# A nanobody interface around a lysine of a DUF5666 protein

A lysine at the end of a strand, with a long aliphatic stem and a charged tip, marked the binding site on the DUF5666 domain-containing protein from *Pigmentiphaga litoralis*. All structures and outcomes below were computational, with each candidate judged on its predicted interface and never in an assay.

Target sequence: MTALSLAVLCSLAVAHGDWPAQHGGIMNEGGETSFELIQKGKATTVCLSDHGKPIATRGATGTLQVTRAGKETRHDIKAVANGNCLAASGAVMALRAGDTALARVEQADGSVVIGRFAVR

Starting nanobody: QVQLQESGGGLVQAGGSLRLSCAASGSISSKFDFGWYRQAPGKEREQVAGILSFGVTYYADSVKGRFTISRDNDTVYLQMNSLKPEDTAVYYCAADRSQGVFFGEEYDYWGQGTQVTVSS

In silico complex, binder last:
Amino acid sequence: MTALSLAVLCSLAVAHGDWPAQHGGIMNEGGETSFELIQKGKATTVCLSDHGKPIATRGATGTLQVTRAGKETRHDIKAVANGNCLAASGAVMALRAGDTALARVEQADGSVVIGRFAVR
Amino acid sequence: QVQLQESGGGLVQAGGSLRLSCAASGSISSKFDFGWYRQAPGKEREQVAGILSFGVTYYADSVKGRFTISRDNDTVYLQMNSLKPEDTAVYYCAADRSQGVFFGEEYDYWGQGTQVTVSS
Repeated sequence: MTALSLAVLCSLAVAHGDWPAQHGGIMNEGGETSFELIQKGKATTVCLSDHGKPIATRGATGTLQVTRAGKETRHDIKAVANGNCLAASGAVMALRAGDTALARVEQADGSVVIGRFAVR
Repeated sequence: QVQLQESGGGLVQAGGSLRLSCAASGSISSKFDFGWYRQAPGKEREQVAGILSFGVTYYADSVKGRFTISRDNDTVYLQMNSLKPEDTAVYYCAADRSQGVFFGEEYDYWGQGTQVTVSS
């Protein structure tokens, strides 16, 4: 019985940043652009969308800053060849409850979007 | 359940190339992530490449620019160029469903491995 839960998710996601994760990651808090942060094995990826629609990231670059117990680690991210995602070039520590992350993405046109994550 | 079978390993001279294949069968779908790992004698297993269900790829620094992961339906490939003796290892294909695992945990399903030996 999932029809009600789908409708509820759509209602709750009217506000930006409330769209459900599409790849099993965590979503950013607040902001107009939806960011999904995904970690699998050694891969760390940030994907951008607007109201559930992918935002193309060709030519984009950025950083992912992870903070644990007040210590910050910064990682470069860059666009995957096609699609709406940016990938870290190297390993990022496995996130755990209490960590936060900040993704800063500069699109090819020079615009900057920021996504903030709190790991529960 | 999912079964993974690697093939394409063997003996190759330094500077040569090999292409590994991983045939996935069983309860597989487009929603699976795949990785290639390797383990040399006396060393820990390490991820050398990954490909997520939505097309994002990962490479370890030691193989970046030399190895290419790709996927065609239920078969995943690892093209290995400019091979070095240090690439000698058993190579494993790994997979699991792309949802439900966030914190960088290891893959659920593993193949038996294929030996790659690079001679000088």

Residues were numbered sequentially along each chain, without an antibody numbering scheme. The target's lysine, Lys40, initially formed salt bridges with binder Asp33 (CDR1) and Asp96 (CDR3) and lay against binder Leu52 (CDR2) and Tyr107 (CDR3). Each candidate was built from and compared with the working design, the best up to that point. Every substitution was in the binder.

## CDR3 and the target's glycine loop

The first candidate carried aspartate in place of Gln99, which grazed target His23 and Gly24, and asparagine in place of Phe102, which rested on target Ile26. Predicted binding with this pair improved, and it became the working design. Both new residues touched the target only lightly, while binder Phe103 took up the contact with Ile26. One large hydrophobic side chain may have been enough for that surface.

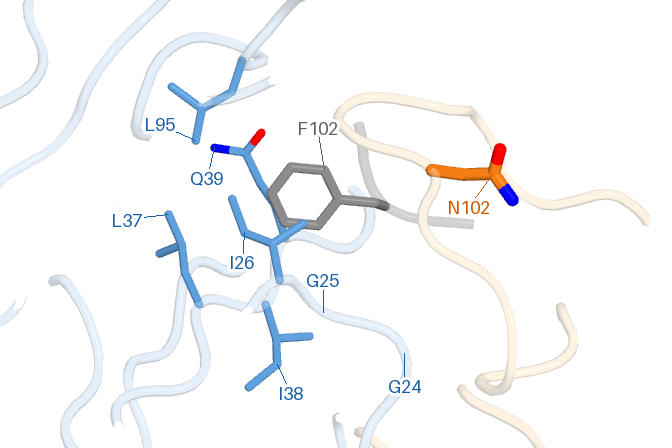
Asparagine in place of binder Phe102 near target Gly24, Ile26 and Gln39, with the old side chain gray, the new one orange and target residues blue. Dashes in these pictures mark polar contacts in a single prediction; a bond that most other predictions lack is treated as absent in the text.

Tyrosine in place of Asp96, a salt-bridge partner of target Lys40, came with lysine in place of Val101 and glycine in place of Glu105, which skimmed target Gly24 to Ile26 and Gly41, respectively. Given these substitutions, the variant was expected to fall far short of the working design. Tyr96 lay against Lys40 but could not pair with its charge, probably the main cost.

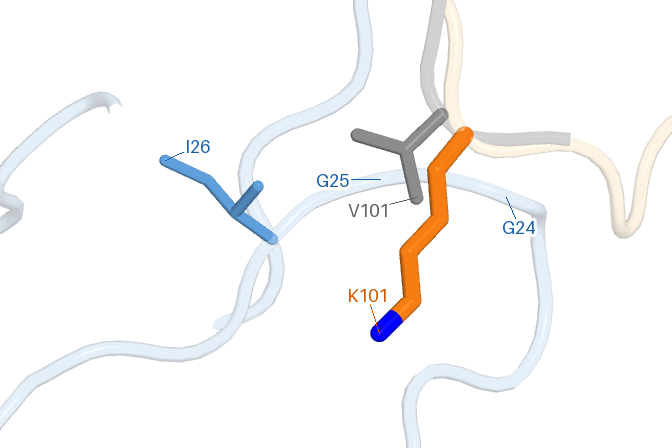
Lysine in place of binder Val101, beside target Gly24, Gly25 and Ile26.

## CDR2 and CDR3 on the target's strands

Isoleucine in place of Tyr58, a CDR2 residue lying on target Lys42 and Ala43, accompanied arginine in place of the peripheral Glu105. Applied to the working design, the pair strongly disfavored predicted binding. The model could not place the binder reliably, so no contacts were available to explain the result.

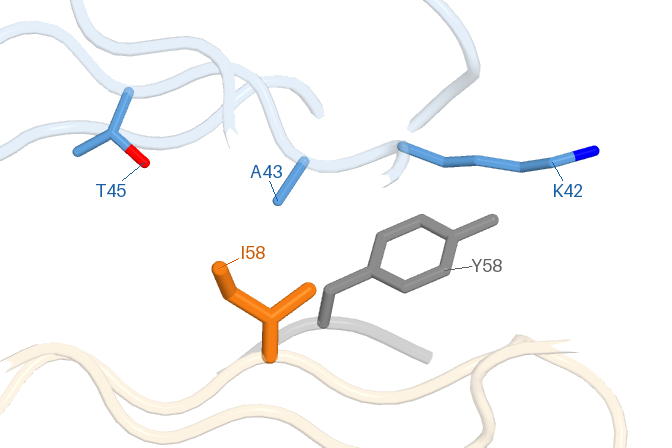
Isoleucine in place of binder Tyr58, with target Lys42, Ala43 and Thr45.

Leucine in place of Phe54 altered a CDR2 residue that covered target His23, Thr45, Cys47 and Cys85. It came with tryptophan in place of Ser98, whose backbone bonded to target Gly24, and alanine in place of the lightly engaged Val101. Modelled binding worsened. Trp98 gained contact with His23, but Leu54 kept only that histidine, suggesting that it lacked the reach to cover the cysteines.

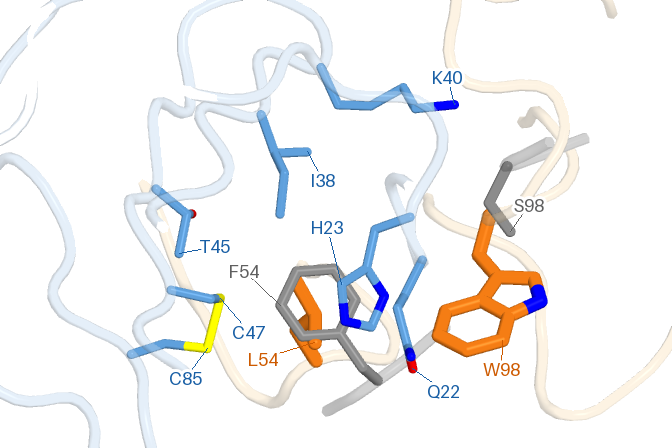
Leucine in place of binder Phe54 and tryptophan in place of Ser98, near target His23, Cys47 and Cys85.

The next candidate had phenylalanine in place of Leu52, which lay on target Lys40, and leucine in place of Phe103, which covered target Ile26, Gln39, Leu95 and Val119. It also had arginine in place of Glu105, near target Gly41. The variant was expected to surpass the working design, and all three substitutions were carried forward. Phe52 extended to target Ile38 and Ala43, Leu103 added target Leu37 and Ile38, and Arg105 formed a backbone hydrogen bond with Gly41. Closer hydrophobic packing plausibly outweighed binder Phe54's loss of Thr45 and Cys47, though no single substitution could be credited.

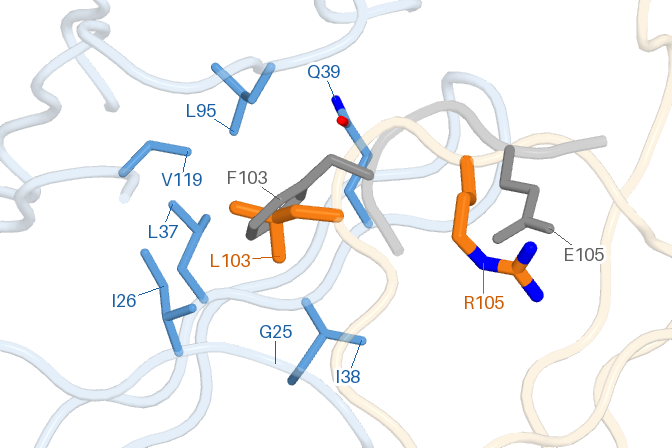
Leucine in place of binder Phe103 and arginine in place of Glu105, with target Ile26, Leu37, Gln39 and Leu95.

Leucine in place of Phe52, which spanned target Ile38, Lys40 and Ala43, was combined with glutamate in place of Gly104, whose backbone bonded to target Gln39. Applied together, they disfavored predicted binding. Glu104 formed a salt bridge with Lys40, but Leu52 reached only the lysine. The added charge pair apparently did not repay the lost packing and backbone bond.

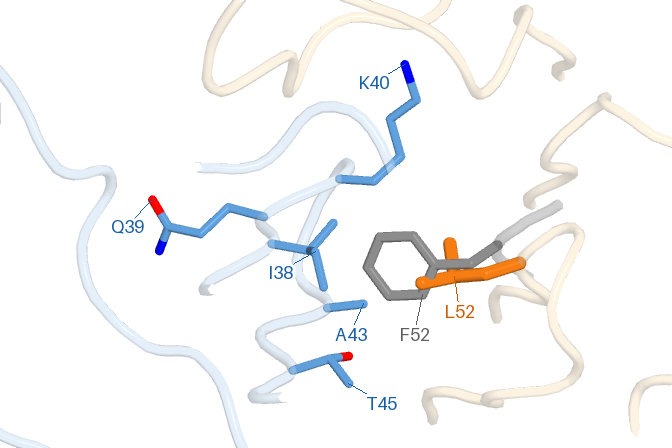
Leucine in place of binder Phe52, beside target Ile38, Lys40 and Ala43.

Phenylalanine in place of Val56, a CDR2 contact of target Val80, was paired with glutamate in place of Tyr107, which flanked target Lys40. Computed binding worsened sharply, and no dependable complex emerged. Crowding near Val80 and loss of the ring beside the lysine were both possible causes.

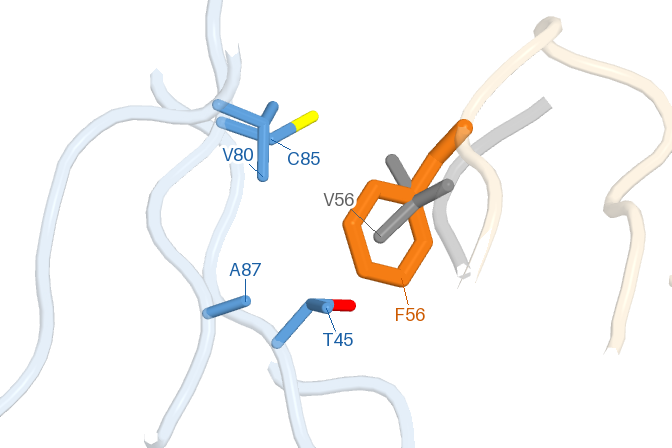
Phenylalanine in place of binder Val56, near target Thr45, Val80 and Cys85.

## The hydrophobic patches and the lysine between them

Isoleucine in place of Phe52, beside target Ile38 and Lys40, came with threonine in place of Asn102, backbone-bonded to target Gly24, and lysine in place of Leu103, on the patch around target Leu95. The variant was expected to fall well short of the working design. Neither Thr102 nor Lys103 held a steady contact, Ile52 retained only Lys40, and binder Asp33 lost its salt bridge. A charged side chain was probably a poor match for the nonpolar patch.

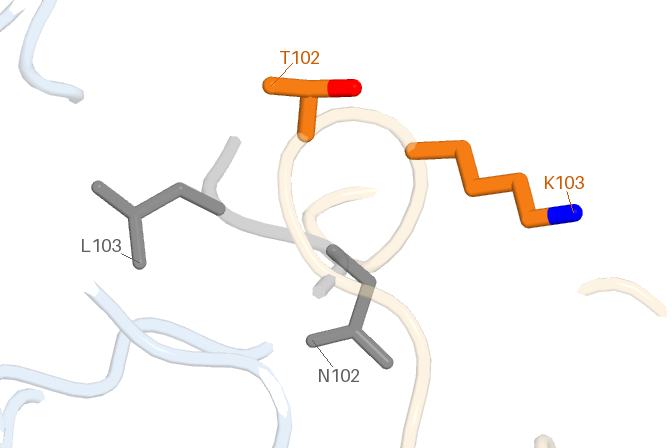
Lysine in place of binder Leu103 and threonine in place of Asn102, with the earlier binder superimposed on the new pose.

Proline in place of Phe54, then touching target His23, Ile38 and Cys85, accompanied isoleucine in place of Tyr107, against target Lys40. These substitutions heavily disfavored modelled binding, leaving the binder's position uncertain. Both removed aromatic rings, and proline may also have distorted CDR2.

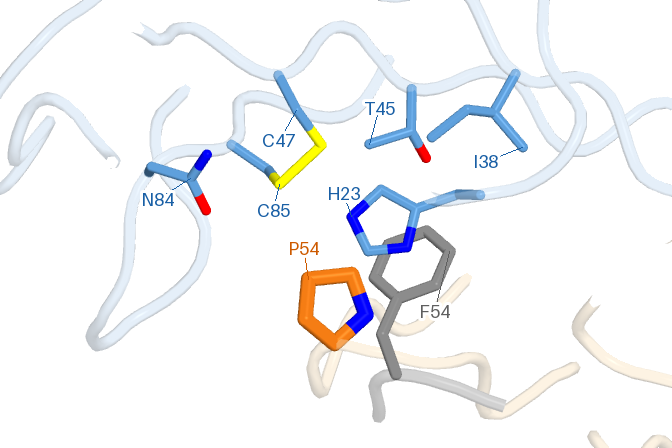
Proline in place of binder Phe54, with target His23, Ile38 and Cys85.

Leucine in place of Phe54, on that same surface, was next joined by asparagine in place of both Ser98 and Gly100, which respectively bonded to and brushed target Gly24. Predicted binding worsened greatly. Leu54 again held only target His23, and neither asparagine made a firm contact. Binder Phe52 also lost target Ile38 and Leu103 lost target Leu37, suggesting that the loosening spread.

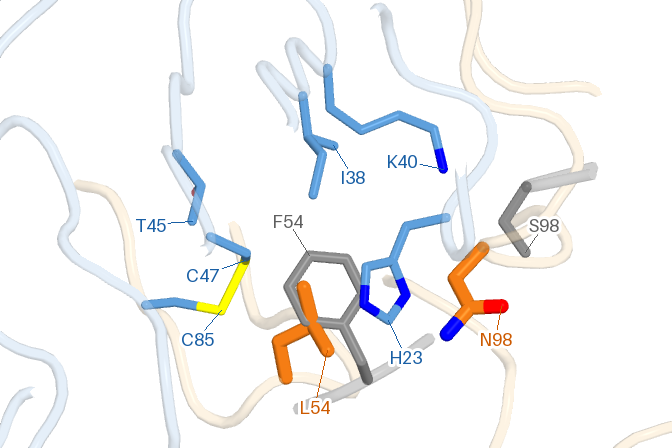
Leucine in place of binder Phe54 and asparagine in place of Ser98, near target His23, Ile38 and Cys85.

Another candidate had phenylalanine in place of both Tyr58, on target Ala43 and Gly90, and Leu103, on the target's Leu95 patch, plus asparagine in place of Ser98, bonded to target Gly24. It was expected to bind far less well than the working design. Both rings touched more of the target, yet Asn98 lacked the Gly24 bond and binder Arg97 lost its backbone bond to target Lys40. Those bonds may have mattered more than the added surface.

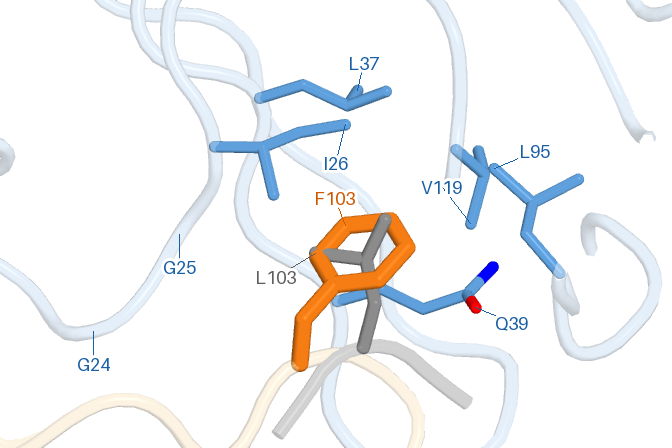
Phenylalanine in place of binder Leu103, among target Ile26, Leu37, Leu95 and Val119.

Leucine in place of Asp33, salt-bridged to target Lys40, came with tyrosine in place of Phe52, which spanned target Ile38, Lys40 and Ala43. The pair strongly disfavored computed binding. Tyr52 hydrogen-bonded to the lysine's backbone but left Ile38, Leu33 offered no countercharge, and binder Arg97 and Arg105 lost backbone bonds. Accommodating the hydroxyl may have shifted the fit around Lys40.

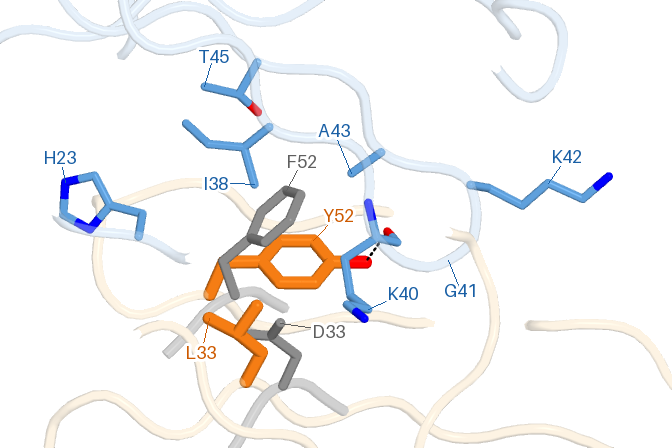
Tyrosine in place of binder Phe52 and leucine in place of Asp33, around target Ile38, Lys40 and Ala43.

Leucine in place of Phe52, at that same site, was then combined with phenylalanine in place of Arg97, whose backbone bonded to target Lys40. Predicted binding worsened. Leu52 missed target Ile38, Phe97 merely brushed the lysine, and binder Arg105 drew close to its like charge, any of which could have contributed.

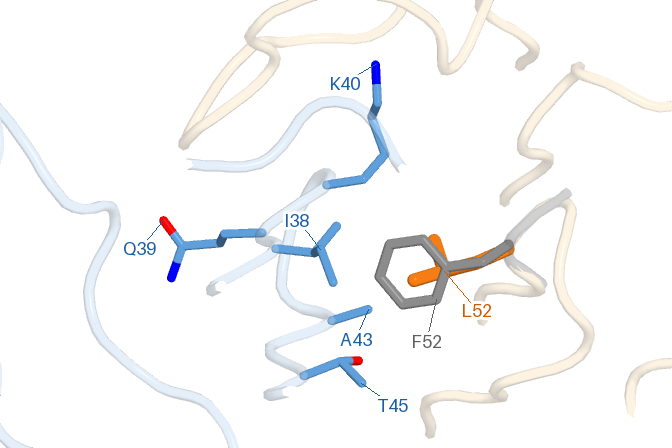
Leucine in place of binder Phe52, with target Ile38, Lys40 and Ala43.

## The CDR3 tip and its neighbors

Aspartate in place of Asn102, bonded to target Gly24, accompanied phenylalanine in place of Leu103, on the target's Leu95 patch. Given this pair, the variant was expected to fall short of the working design. Phe103 touched the same residues as leucine, but Asp102 disengaged, and binder Gly104 and Arg105 lost backbone bonds to target Gln39 and Gly41. The loop apparently sat less closely along the strand.

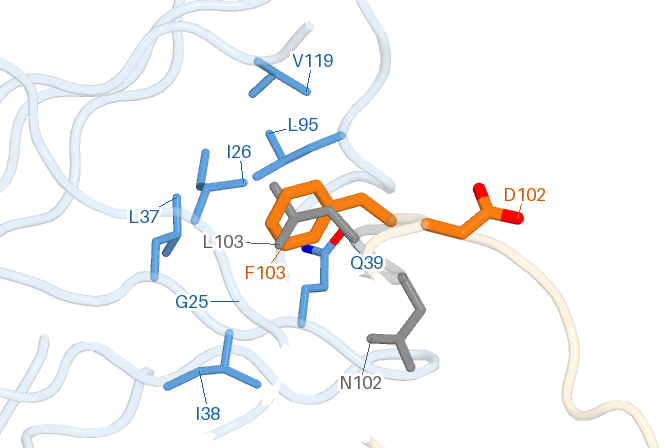
Phenylalanine in place of binder Leu103 and aspartate in place of Asn102, near target Ile26, Gln39 and Leu95.

Leucine in place of Phe52, beside target Ile38 and Lys40, came with arginine in place of Asp99, which had no steady contact, and phenylalanine in place of Asn102, bonded to target Gly24. Together they markedly disfavored predicted binding. Phe102 occupied target Ile26, Gln39, Leu95 and Val119, while Leu103 lost target Ile26, Leu37 and Ile38, as though the neighbors competed for one patch. Leu52 again kept only Lys40.

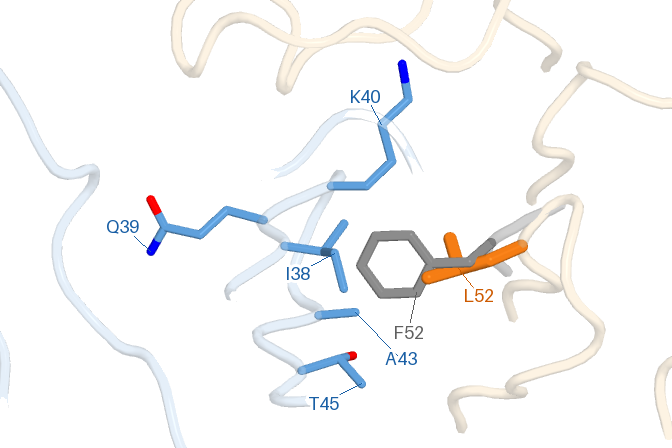
Leucine in place of binder Phe52, near target Ile38, Gln39 and Lys40.

## CDR2 and CDR3 around the target's histidine

Leucine in place of Phe54, on target His23, Ile38 and Cys85, was paired with lysine in place of Arg97, backbone-bonded to target Lys40. Modelled binding worsened considerably. Lys97 preserved the charge but not the bond, and Leu54 retained only His23. Binder Phe52 also slipped from Ile38, consistent with the CDR2 rings supporting each other.

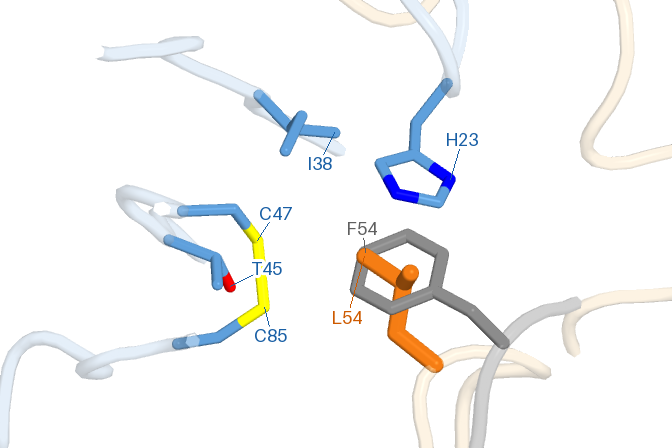
Leucine in place of binder Phe54, with target His23, Ile38, Cys47 and Cys85.

Methionine in place of Phe54, over the same target residues, accompanied leucine in place of Gly104, bonded to target Gln39. The variant was expected to fall far behind the working design. No trustworthy binding arrangement was found, leaving it unclear whether the missing ring or the added bulk was responsible.

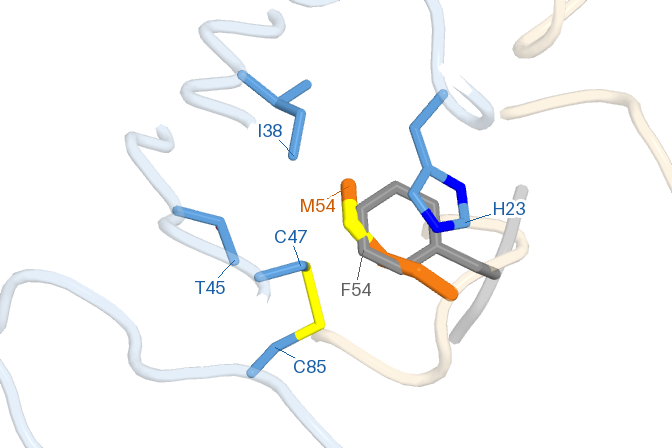
Methionine in place of binder Phe54, near target His23, Cys47 and Cys85.

Valine in place of Ser98, backbone-bonded to target Gly24, came with alanine in place of Asp108, which had no steady target contact. Applied to the working design, the pair favored predicted binding and was retained. Val98 settled against target His23, binder Lys31 bonded to the backbone of target Gln22, and Phe54 regained target Cys47. These gains seemingly outweighed the loss of binder Asp33's salt bridge and of backbone bonds from Arg97 and Arg105, although an indirect effect of Ala108 could not be excluded.

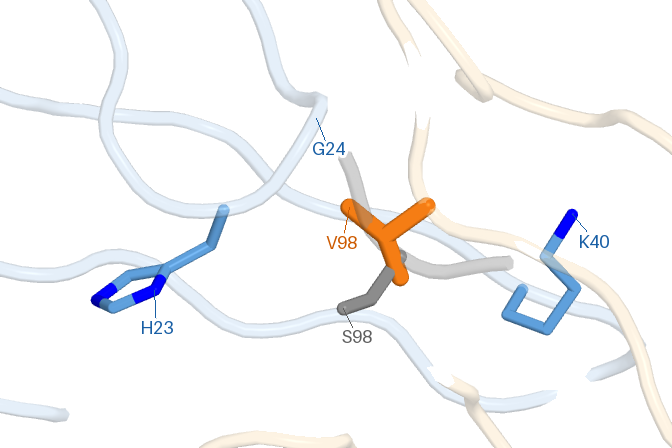
Valine in place of binder Ser98, beside target His23, Gly24 and Lys40.

## The assembled interface

This last candidate was the best overall, with a confidently modelled interface and far better predicted binding than the start. It carried the substituted residues Phe52, Val98, Asp99, Asn102, Leu103, Arg105 and Ala108.

Final nanobody: QVQLQESGGGLVQAGGSLRLSCAASGSISSKFDFGWYRQAPGKEREQVAGIFSFGVTYYADSVKGRFTISRDNDTVYLQMNSLKPEDTAVYYCAADRVDGVNLGREYAYWGQGTQVTVSS

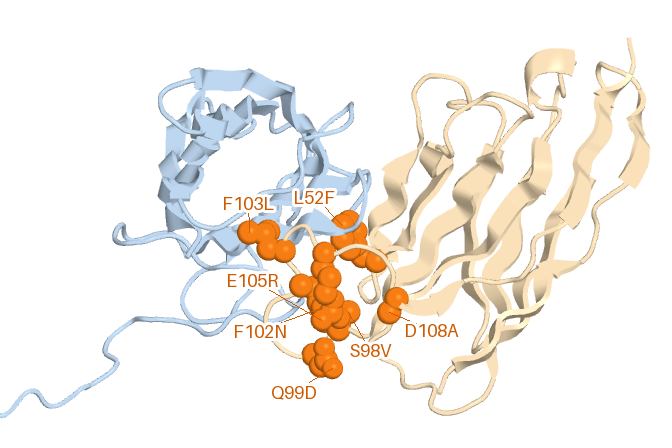
The final complex, with the target pale blue, the binder pale orange and side chains differing from the start as orange spheres.

Because substitutions always came in groups, preferences at individual positions remained inferences. The predictions favored enclosing target Lys40 with an acidic partner, binder Asp96, and the rings of binder Phe52 and Tyr107. They favored phenylalanine at binder positions 52 and 54 to cover target Ile38, His23 and the cysteines, supported by Val56 and Tyr58, and a compact hydrophobic residue at binder position 98 against His23. The target's patch of Ile26, Leu37, Leu95 and Val119 was best served by binder Leu103, between Asn102 and Gly104, whose backbones bonded to target Gly24 and Gln39.

The predictions argued against aliphatic replacements for the CDR2 rings, a lysine on the hydrophobic patch, a competing ring at binder position 102, a side chain at 104, and added contacts that came at the expense of the packing around target Ile38 and Lys40.